The starting design is a nanobody (VHH) modelled against an HPr family phosphocarrier protein from Lachnospiraceae.

Target sequence: MHSYKVHFNNAEQVFDFVTKIRKFDFDMDLKAGCRIVDAKSIVSAAAISDASELTLQIHADDCSEVLDCISPYLAA

Starting nanobody: QVQLVESGGGLVQAGGSLRLSCAASGSSISGYEMGWYRQAPGKERELVAAIDTSGTSTYYADSVKGRFTISRDNAKNTVYLQMNSLKPEDTAVYYCAALGRYTSAVYWGQGTQVTVSS

Predicted starting complex, target first:
């Protein structure tokens, strides 16, 4: 499992993020504090997206393609 | 394929109510998360409300929370948006969208105009 900080400025970016990651077969989750939700669910992603710290958890050995797709949303 | 048709938009005075409907055809919506989006002229499209496949979990944008209610009737293949206490800033074209949870397919309706006069 690999973890990366993510950030969204608005709901359109959340929608774009969710649709981009859905093409990958492996599981991904969004975490905010104690809450962990399915990153591929628009309801869950939208509900958690305004948290001050968001972490994308990627359950795969090689994340390079995912990171390329979501690079605009990766935080420092 | 899912085809979505919105209805129920119109002109209403501030403080009024409207109920939008999104009728689906081609396939059952029972496997889809459903959402309502809106876009005012010259502004970005925003997610207003979303509902999971069973109707158990919902999301509302802060600007509409407590005033709008999303619901679904899978037997009628329809999603609703009840809009109460409408404000002029709610004026927009409202779009219904269907997302499959494990596919990149997204289906959009044509939109329905909602205009709230002060």
């Amino acid at each position: 499992m690999h973890s990366y900080k993510v950030h969204f400025n608005n709901a359109e970016q959340v929608f774009d993020f969710v649709t981009k990651i859905r093409k990958f077969d492996f599981d991904m989750d969004l975490k905010a504090g104690c809450r962990i939700v399915d990153a591929k669910s628009i309801v869950s992603a939208a509900a958690i997206s305004d948290a001050s710290e968001l972490t994308l958890q990627i359950h795969a050995d090689d994340c390079s393609e995912v990171l390329d797709c979501i690079s605009p949303y990766l935080a420092a | 394929q899912v085809q979505l048709v919105e209805s129920g938009g119109g002109l209403v005075q501030a403080g009024g109510s409207l109920r939008l409907s999104c009728a689906a055809s081609g396939s059952s919506i029972s496997g889809y998360e459903m959402g309502w989006y809106r876009q005012a002229p010259g502004k970005e499209r925003e997610l207003v409300a979303a509902i999971d496949t069973s109707g158990t979990s919902t999301y509302y944008a802060d600007s509409v929370k407590g005033r709008f209610t999303i619901s679904r009737d899978n037997a009628k293949n329809t999603v609703y948006l009840q809009m109460n206490s409408l404000k002029p800033e709610d004026t927009a074209v409202y779009y219904c969208a269907a997302l499959g949870r494990y596919t990149s397919a997204v289906y959009w309706g044509q939109g329905t105009q909602v205009t709230v006069s002060s």

All structures and outcomes here are computed, and none has been measured experimentally. Residues are numbered sequentially along each chain, without an antibody numbering scheme, and belong to the binder unless marked as the target's.

Glu33 in CDR1 forms a salt bridge with target Arg22 and hydrogen bonds to target Ser41 and the backbone of target Ile42. Framework residues Tyr37 and Trp108 join Leu99 and Val106 of CDR3 around target Phe15. Tyr59 in CDR2 rests on target Ala46 and Ala47, while Arg45 and Arg101 pair with target Glu12 and Asp38, respectively. Each candidate is compared with its parent, the best design so far.

## Candidate 1

What happens with Ile51Val and Tyr59Val, both in CDR2?

Prediction: Binding is predicted to strengthen, and this becomes the parent. Position 51 only grazes target Val43 before and after. The pose shifts, and Val59 trades target Ala47 for target Phe15 and Val43, while framework Leu47 gains target Phe15 and Ile42. The smaller side chain may let these hydrophobic surfaces settle together, although Glu33 loses its salt bridge.

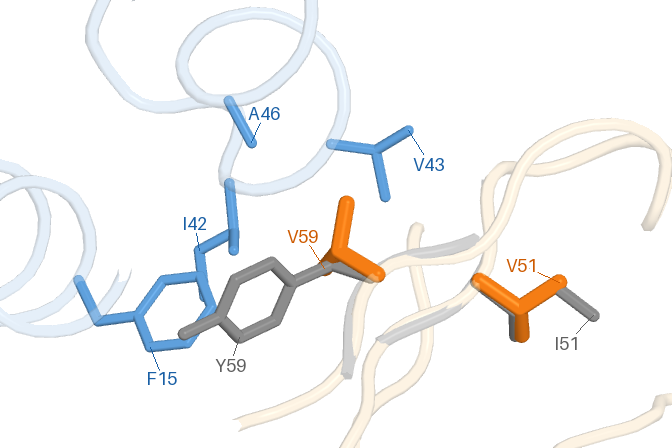
Tyr59Val and Ile51Val near target Phe15, Val43 and Ala46, with old side chains gray, new ones orange and target residues blue. Here and below, any dashes link polar atoms that lie close in one sampled model; the text counts only contacts that most of the models share.

## Candidate 2

How do Leu99Phe and Ser104Leu fare in CDR3?

Prediction: Predicted affinity decreases. Phe99 keeps leucine's contacts with target Arg22 and Ile42 and adds target Phe15. Leu104 lies against target Arg22 and Lys23, giving up serine's hydrogen bond to target Asp25. Glu33 and Leu47 both lose their packing against target Ile42, which may outweigh the new nonpolar contacts.

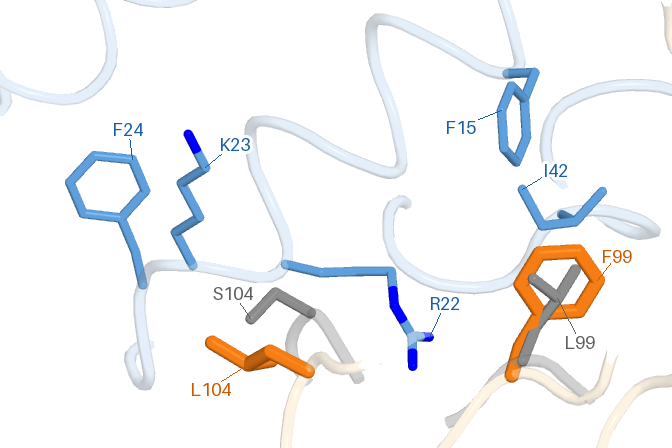
Ser104Leu and Leu99Phe with target Phe15, Arg22, Lys23 and Ile42.

## Candidate 3

What follows from Glu33Leu in CDR1 and Tyr102Arg in CDR3?

Prediction: Predicted binding is far weaker, and no reliable pose emerges. In the parent, Glu33 hydrogen bonds to target Ser41 and the backbone of target Ile42 and Val43, while the Tyr102 backbone bonds to target Asp38. Leucine's side chain cannot accept hydrogen bonds, a plausible cause, though Arg102 may contribute.

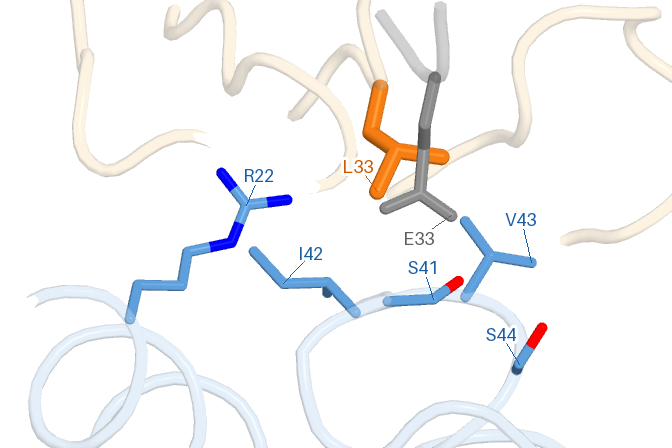
Glu33Leu beside target Arg22, Ser41, Ile42 and Val43.

## Candidate 4

Where do Val51Arg and Val59Leu in CDR2 leave the design?

Prediction: It scores below the parent. Arg51, like valine, hardly reaches target Val43. Leu59 keeps target Ala46 but loses target Phe15 and Val43, suggesting that shape matters on this patch as well as hydrophobicity.

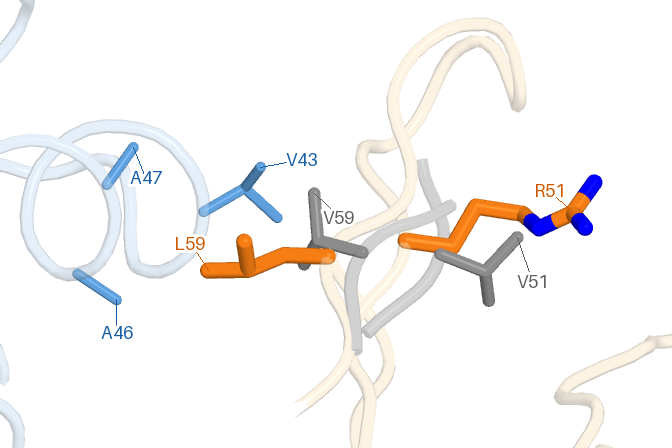
Val59Leu and Val51Arg with target Val43, Ala46 and Ala47.

## Candidate 5

What about Ala50Val in CDR2 with Ser104Pro in CDR3?

Prediction: The calculation disfavors the pair. Position 50 touches target Ile42 either way. Pro104 loses the hydrogen bond to target Asp25, and the backbones of Thr103 and Ala105 release target Arg22, perhaps because proline constrains the loop. Salt bridges gained by Glu33 and Arg101 apparently do not compensate.

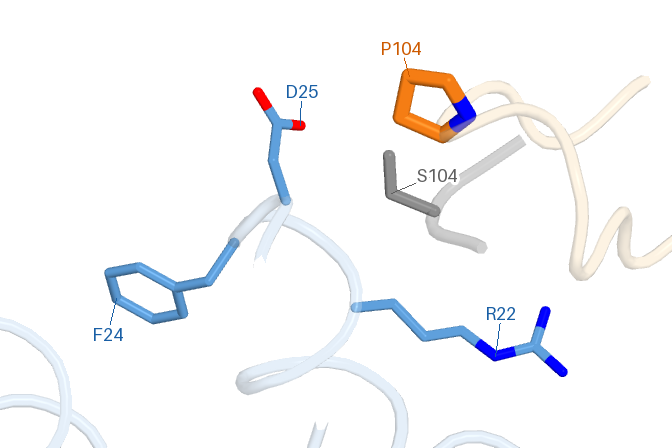
Ser104Pro near target Arg22, Phe24 and Asp25.

## Candidate 6

How does the design respond to Ser57Ala in CDR2 and Gly100Asp in CDR3?

Prediction: The replacements are predicted to weaken binding. Position 57 stays at the fringe of target Val43. Despite its charge, Asp100 only brushes target Arg22, which loses its hydrogen bonds to the binder backbone at positions 100, 103 and 105. Ser104 also lets go of target Asp25. Glu33 and Arg101 gain salt bridges, but the loop seems less well seated.

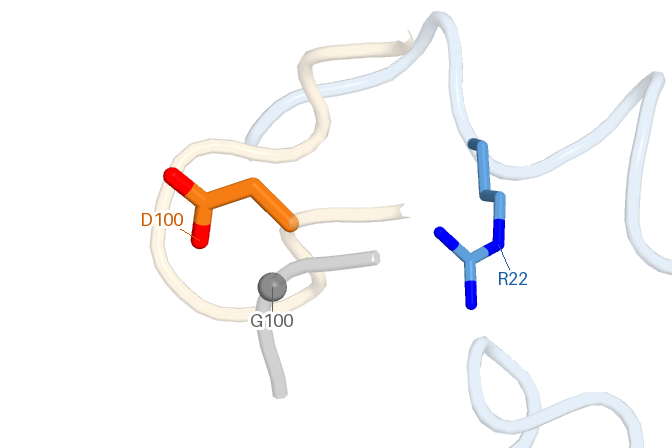
Gly100Asp beside target Arg22.

## Candidate 7

What do Asp52Ile and Val59Trp do in CDR2?

Prediction: Predicted binding is weaker. Ile52 meets target Val43 as aspartate does. Trp59 gains target Ala11 and Ala47 but leaves target Phe15, and the pose shifts, taking Leu47 off target Phe15 and Ile42. The large ring may displace that framework packing.

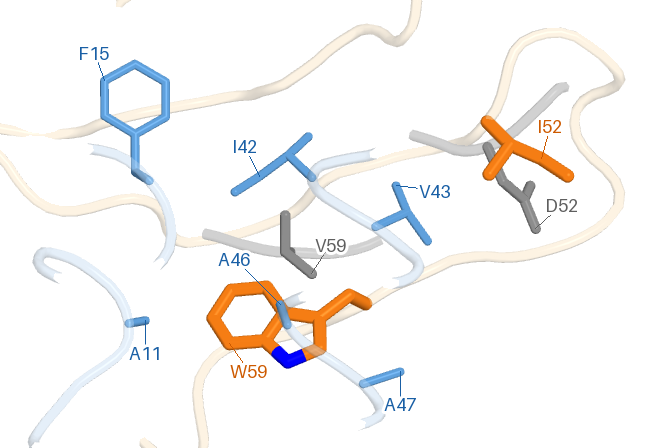
Val59Trp and Asp52Ile with target Ala11, Phe15, Val43 and Ala46.

## Candidate 8

What comes of the neighboring CDR3 replacements Tyr102Asn and Thr103Leu?

Prediction: Predicted affinity is about unchanged, so the parent stays. Position 102 loses its backbone hydrogen bond to target Asp38, while Leu103 still bonds to target Arg22 through its backbone and adds contact with target Lys23. Elsewhere, new salt bridges from Glu33 and Arg101 may offset reduced packing against target Ile42 and the lost bond to target Asp25.

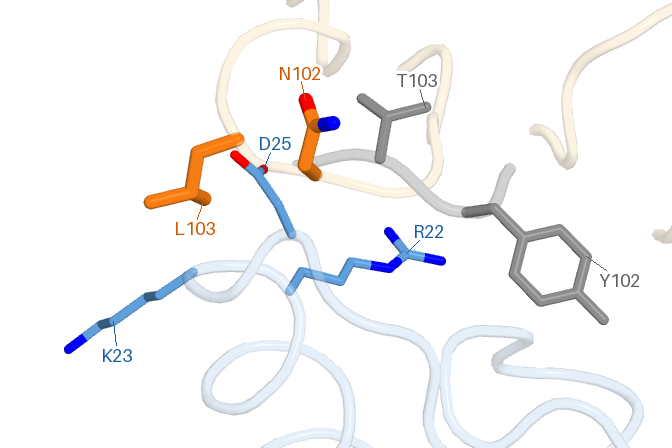
Thr103Leu and Tyr102Asn near target Arg22, Lys23 and Asp25.

## Candidate 9

How does Glu33Met in CDR1 fare alongside Ser104Gln in CDR3?

Prediction: This candidate scores far below the parent and cannot be placed with confidence. Methionine is long and flexible but lacks the carboxylate that engages target Ser41 and the adjoining backbone. The serine that bonds to target Asp25 is also replaced, so the effects cannot be separated.

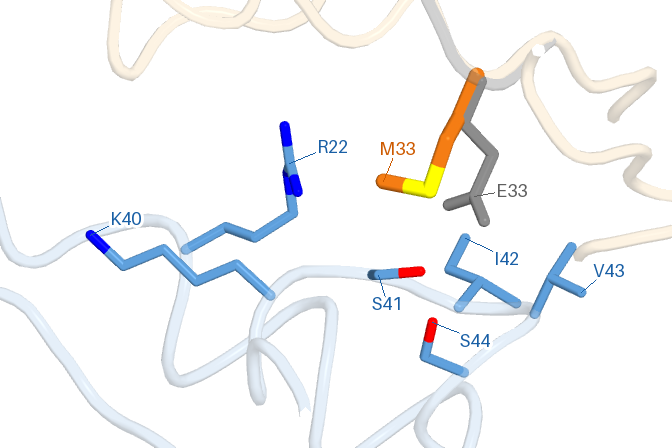
Glu33Met overlaid on the parent's pose, near target Arg22, Ser41, Ile42 and Val43.

## Candidate 10

What is the effect of Leu99Tyr and Gly100Thr in CDR3?

Prediction: Predicted affinity increases greatly, and both replacements carry forward. Where leucine touches target Arg22 and Ile42, Tyr99 lies against target Arg22, Asp38 and Lys40 and hydrogen bonds to that aspartate. Thr100 loses glycine's backbone bond to target Arg22 and has no lasting contact. Glu33 regains its salt bridge and Tyr37 meets target Thr19, while Val59 retains only target Phe15. A ring tipped with a hydroxyl plausibly suits this charged patch, though threonine may help by shaping the loop.

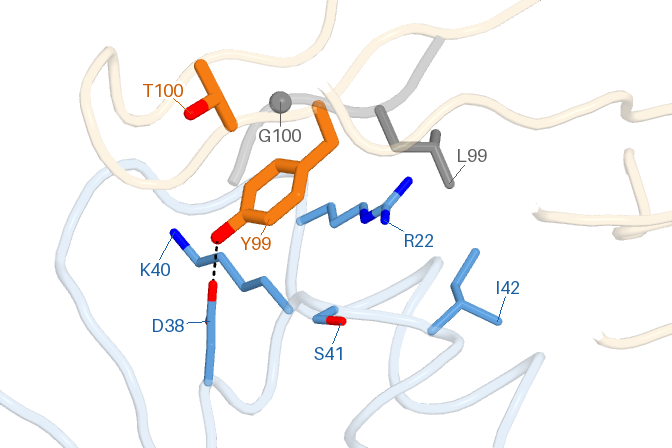
Leu99Tyr and Gly100Thr with target Arg22, Asp38, Lys40 and Ile42.

## Candidate 11

What if Val59Leu in CDR2 accompanies Tyr99Gln in CDR3?

Prediction: The calculation strongly disfavors the combination and finds no dependable pose. Glutamine can hydrogen bond but lacks the ring that lies along target Arg22 and Lys40. Leucine may also fit target Phe15 less well than valine, as in candidate 4.

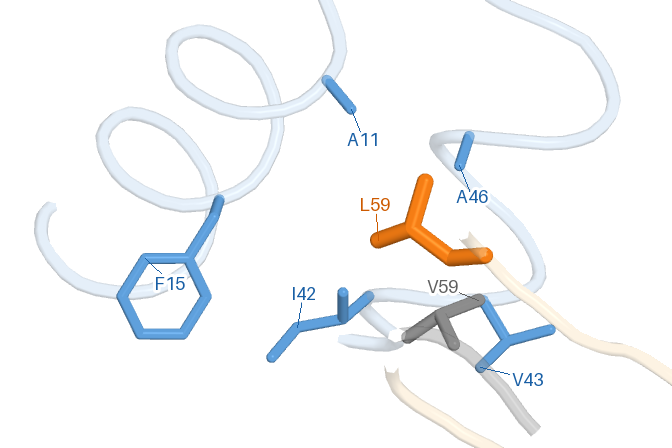
Val59Leu near target Phe15, Ile42, Val43 and Ala46.

## Candidate 12

How do Glu33Gln in CDR1 and Ala50Gly in CDR2 compare with the parent?

Prediction: They are predicted to weaken binding sharply, leaving the pose uncertain. Glutamine preserves glutamate's shape but has no charge to pair with target Arg22, and glycine removes the methyl group touching target Ile42. Charge at position 33 probably matters, although either loss could contribute.

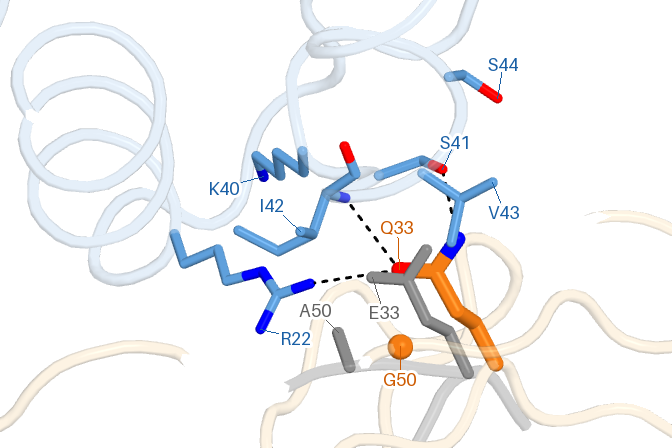
Glu33Gln and Ala50Gly with target Arg22, Ser41, Ile42 and Val43.

## Candidate 13

What results from Ser57Glu and Val59Tyr in CDR2?

Prediction: Predicted affinity decreases steeply. Glu57 reaches further than serine, contacting target Val43 and hydrogen bonding to target Ser44. Tyr59, however, exchanges target Phe15 for target Ala46. As the pose shifts, Glu33 loses its packing against target Ile42 and Tyr37 moves from target Thr19 to target Phe15. Bulk at position 59 may again be changing how the binder sits.

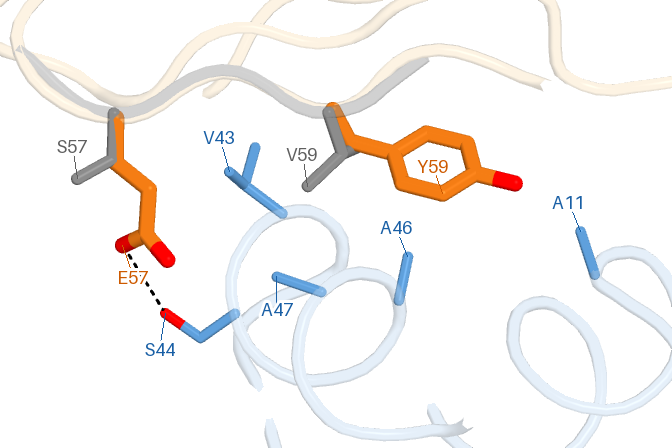
Val59Tyr and Ser57Glu near target Val43, Ser44 and Ala46.

## Candidate 14

Where does Glu33Ser in CDR1 lead when paired with Val59Met in CDR2?

Prediction: Predicted binding is much weaker, with no trustworthy pose. Serine is uncharged and probably too short to link target Arg22 with the backbone of target Ile42 and Val43. Methionine also replaces the compact valine beside target Phe15 and may add to the loss.

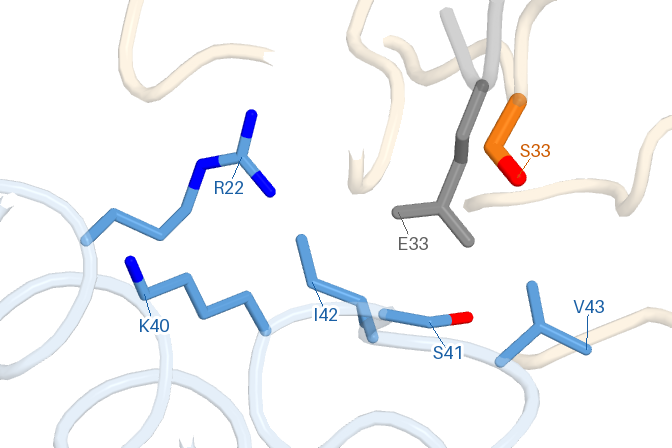
Glu33Ser beside target Arg22, Ser41, Ile42 and Val43.

## Candidate 15

What changes with Asp52Val and Val59Ile in CDR2?

Prediction: The design scores below its parent. Val52 keeps the contact with target Val43, Ile59 holds target Phe15 while adding target Val43, and Ser104 gains a hydrogen bond to target Asp27. These contacts do not explain the decline.

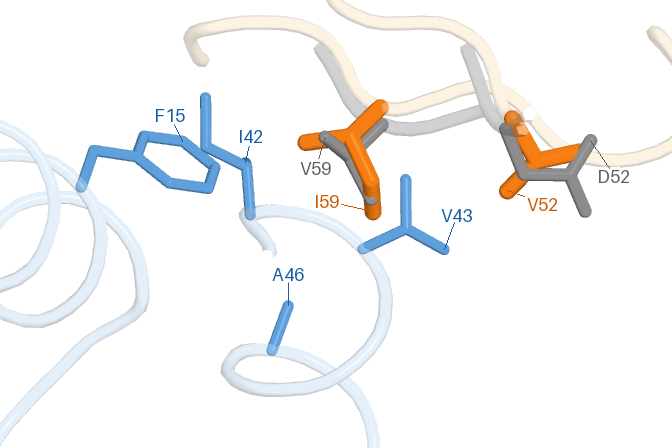
Val59Ile and Asp52Val with target Phe15, Ile42, Val43 and Ala46.

## Candidate 16

How do Tyr102Gly and Ser104Arg play out in CDR3?

Prediction: Predicted binding is stronger, and both replacements are kept. Tyr102 has no stable contact in the parent, and Gly102 only skims target Asp25 and Asp27. Arg104 gives up serine's hydrogen bond to the backbone of target Asp25 and merely grazes that residue, while Tyr99 gains target Ser41. Loop flexibility or positive charge near these aspartates might help, but the direct contacts explain little.

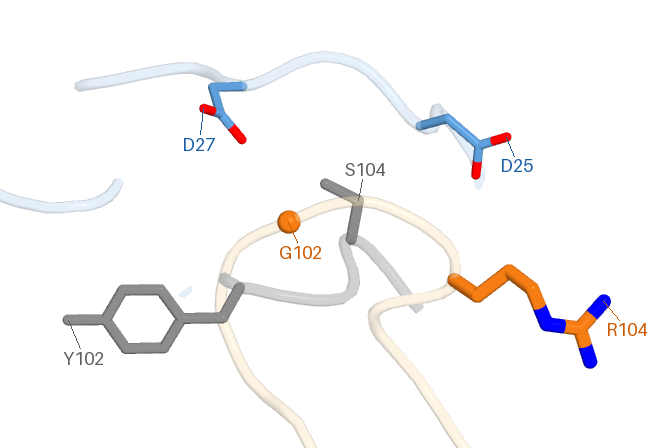
Ser104Arg and Tyr102Gly near target Asp25 and Asp27.

## The resulting design

Candidate 16 is the best overall, with a confidently modelled interface and far stronger predicted binding than the start. It carries Ile51Val, Tyr59Val, Leu99Tyr, Gly100Thr, Tyr102Gly and Ser104Arg.

Final sequence: QVQLVESGGGLVQAGGSLRLSCAASGSSISGYEMGWYRQAPGKERELVAAVDTSGTSTVYADSVKGRFTISRDNAKNTVYLQMNSLKPEDTAVYYCAAYTRGTRAVYWGQGTQVTVSS

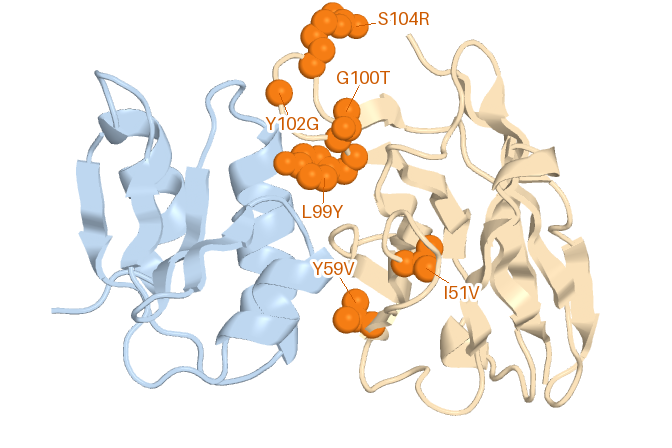
The whole final complex, with the target pale blue, the binder pale orange and side chains that differ from the start as orange spheres.

## What this target wants

Because replacements come in pairs, preferences at single positions are inferences. The predictions most consistently favor glutamate at position 33, where it pairs with target Arg22 and hydrogen bonds to target Ser41 and the backbone of target Ile42 and Val43. That backbone begins a helix, a natural site for a carboxylate. Every candidate with leucine, methionine, glutamine or serine here lacks a reliable pose.

On the hydrophobic patch around target Phe15 and Ile42, the predictions favor compact Val59 alongside Leu47 and Ala50. Every candidate that enlarges Val59 is disfavored, even with isoleucine.

In CDR3, they favor tyrosine at position 99, which offers both packing and a hydrogen bond to target Asp38, whereas candidates with phenylalanine or glutamine score below their parents. Arg101, never varied, forms salt bridges with target Asp27, Asp29 and Asp38 in the final model, so positive charge appears to suit that acidic surface. Position 102 seems not to need its ring.

The changes to avoid, by these predictions, are removing the carboxylate at 33, adding bulk at 59, and adding hydrophobic contacts at the expense of existing packing and hydrogen bonds.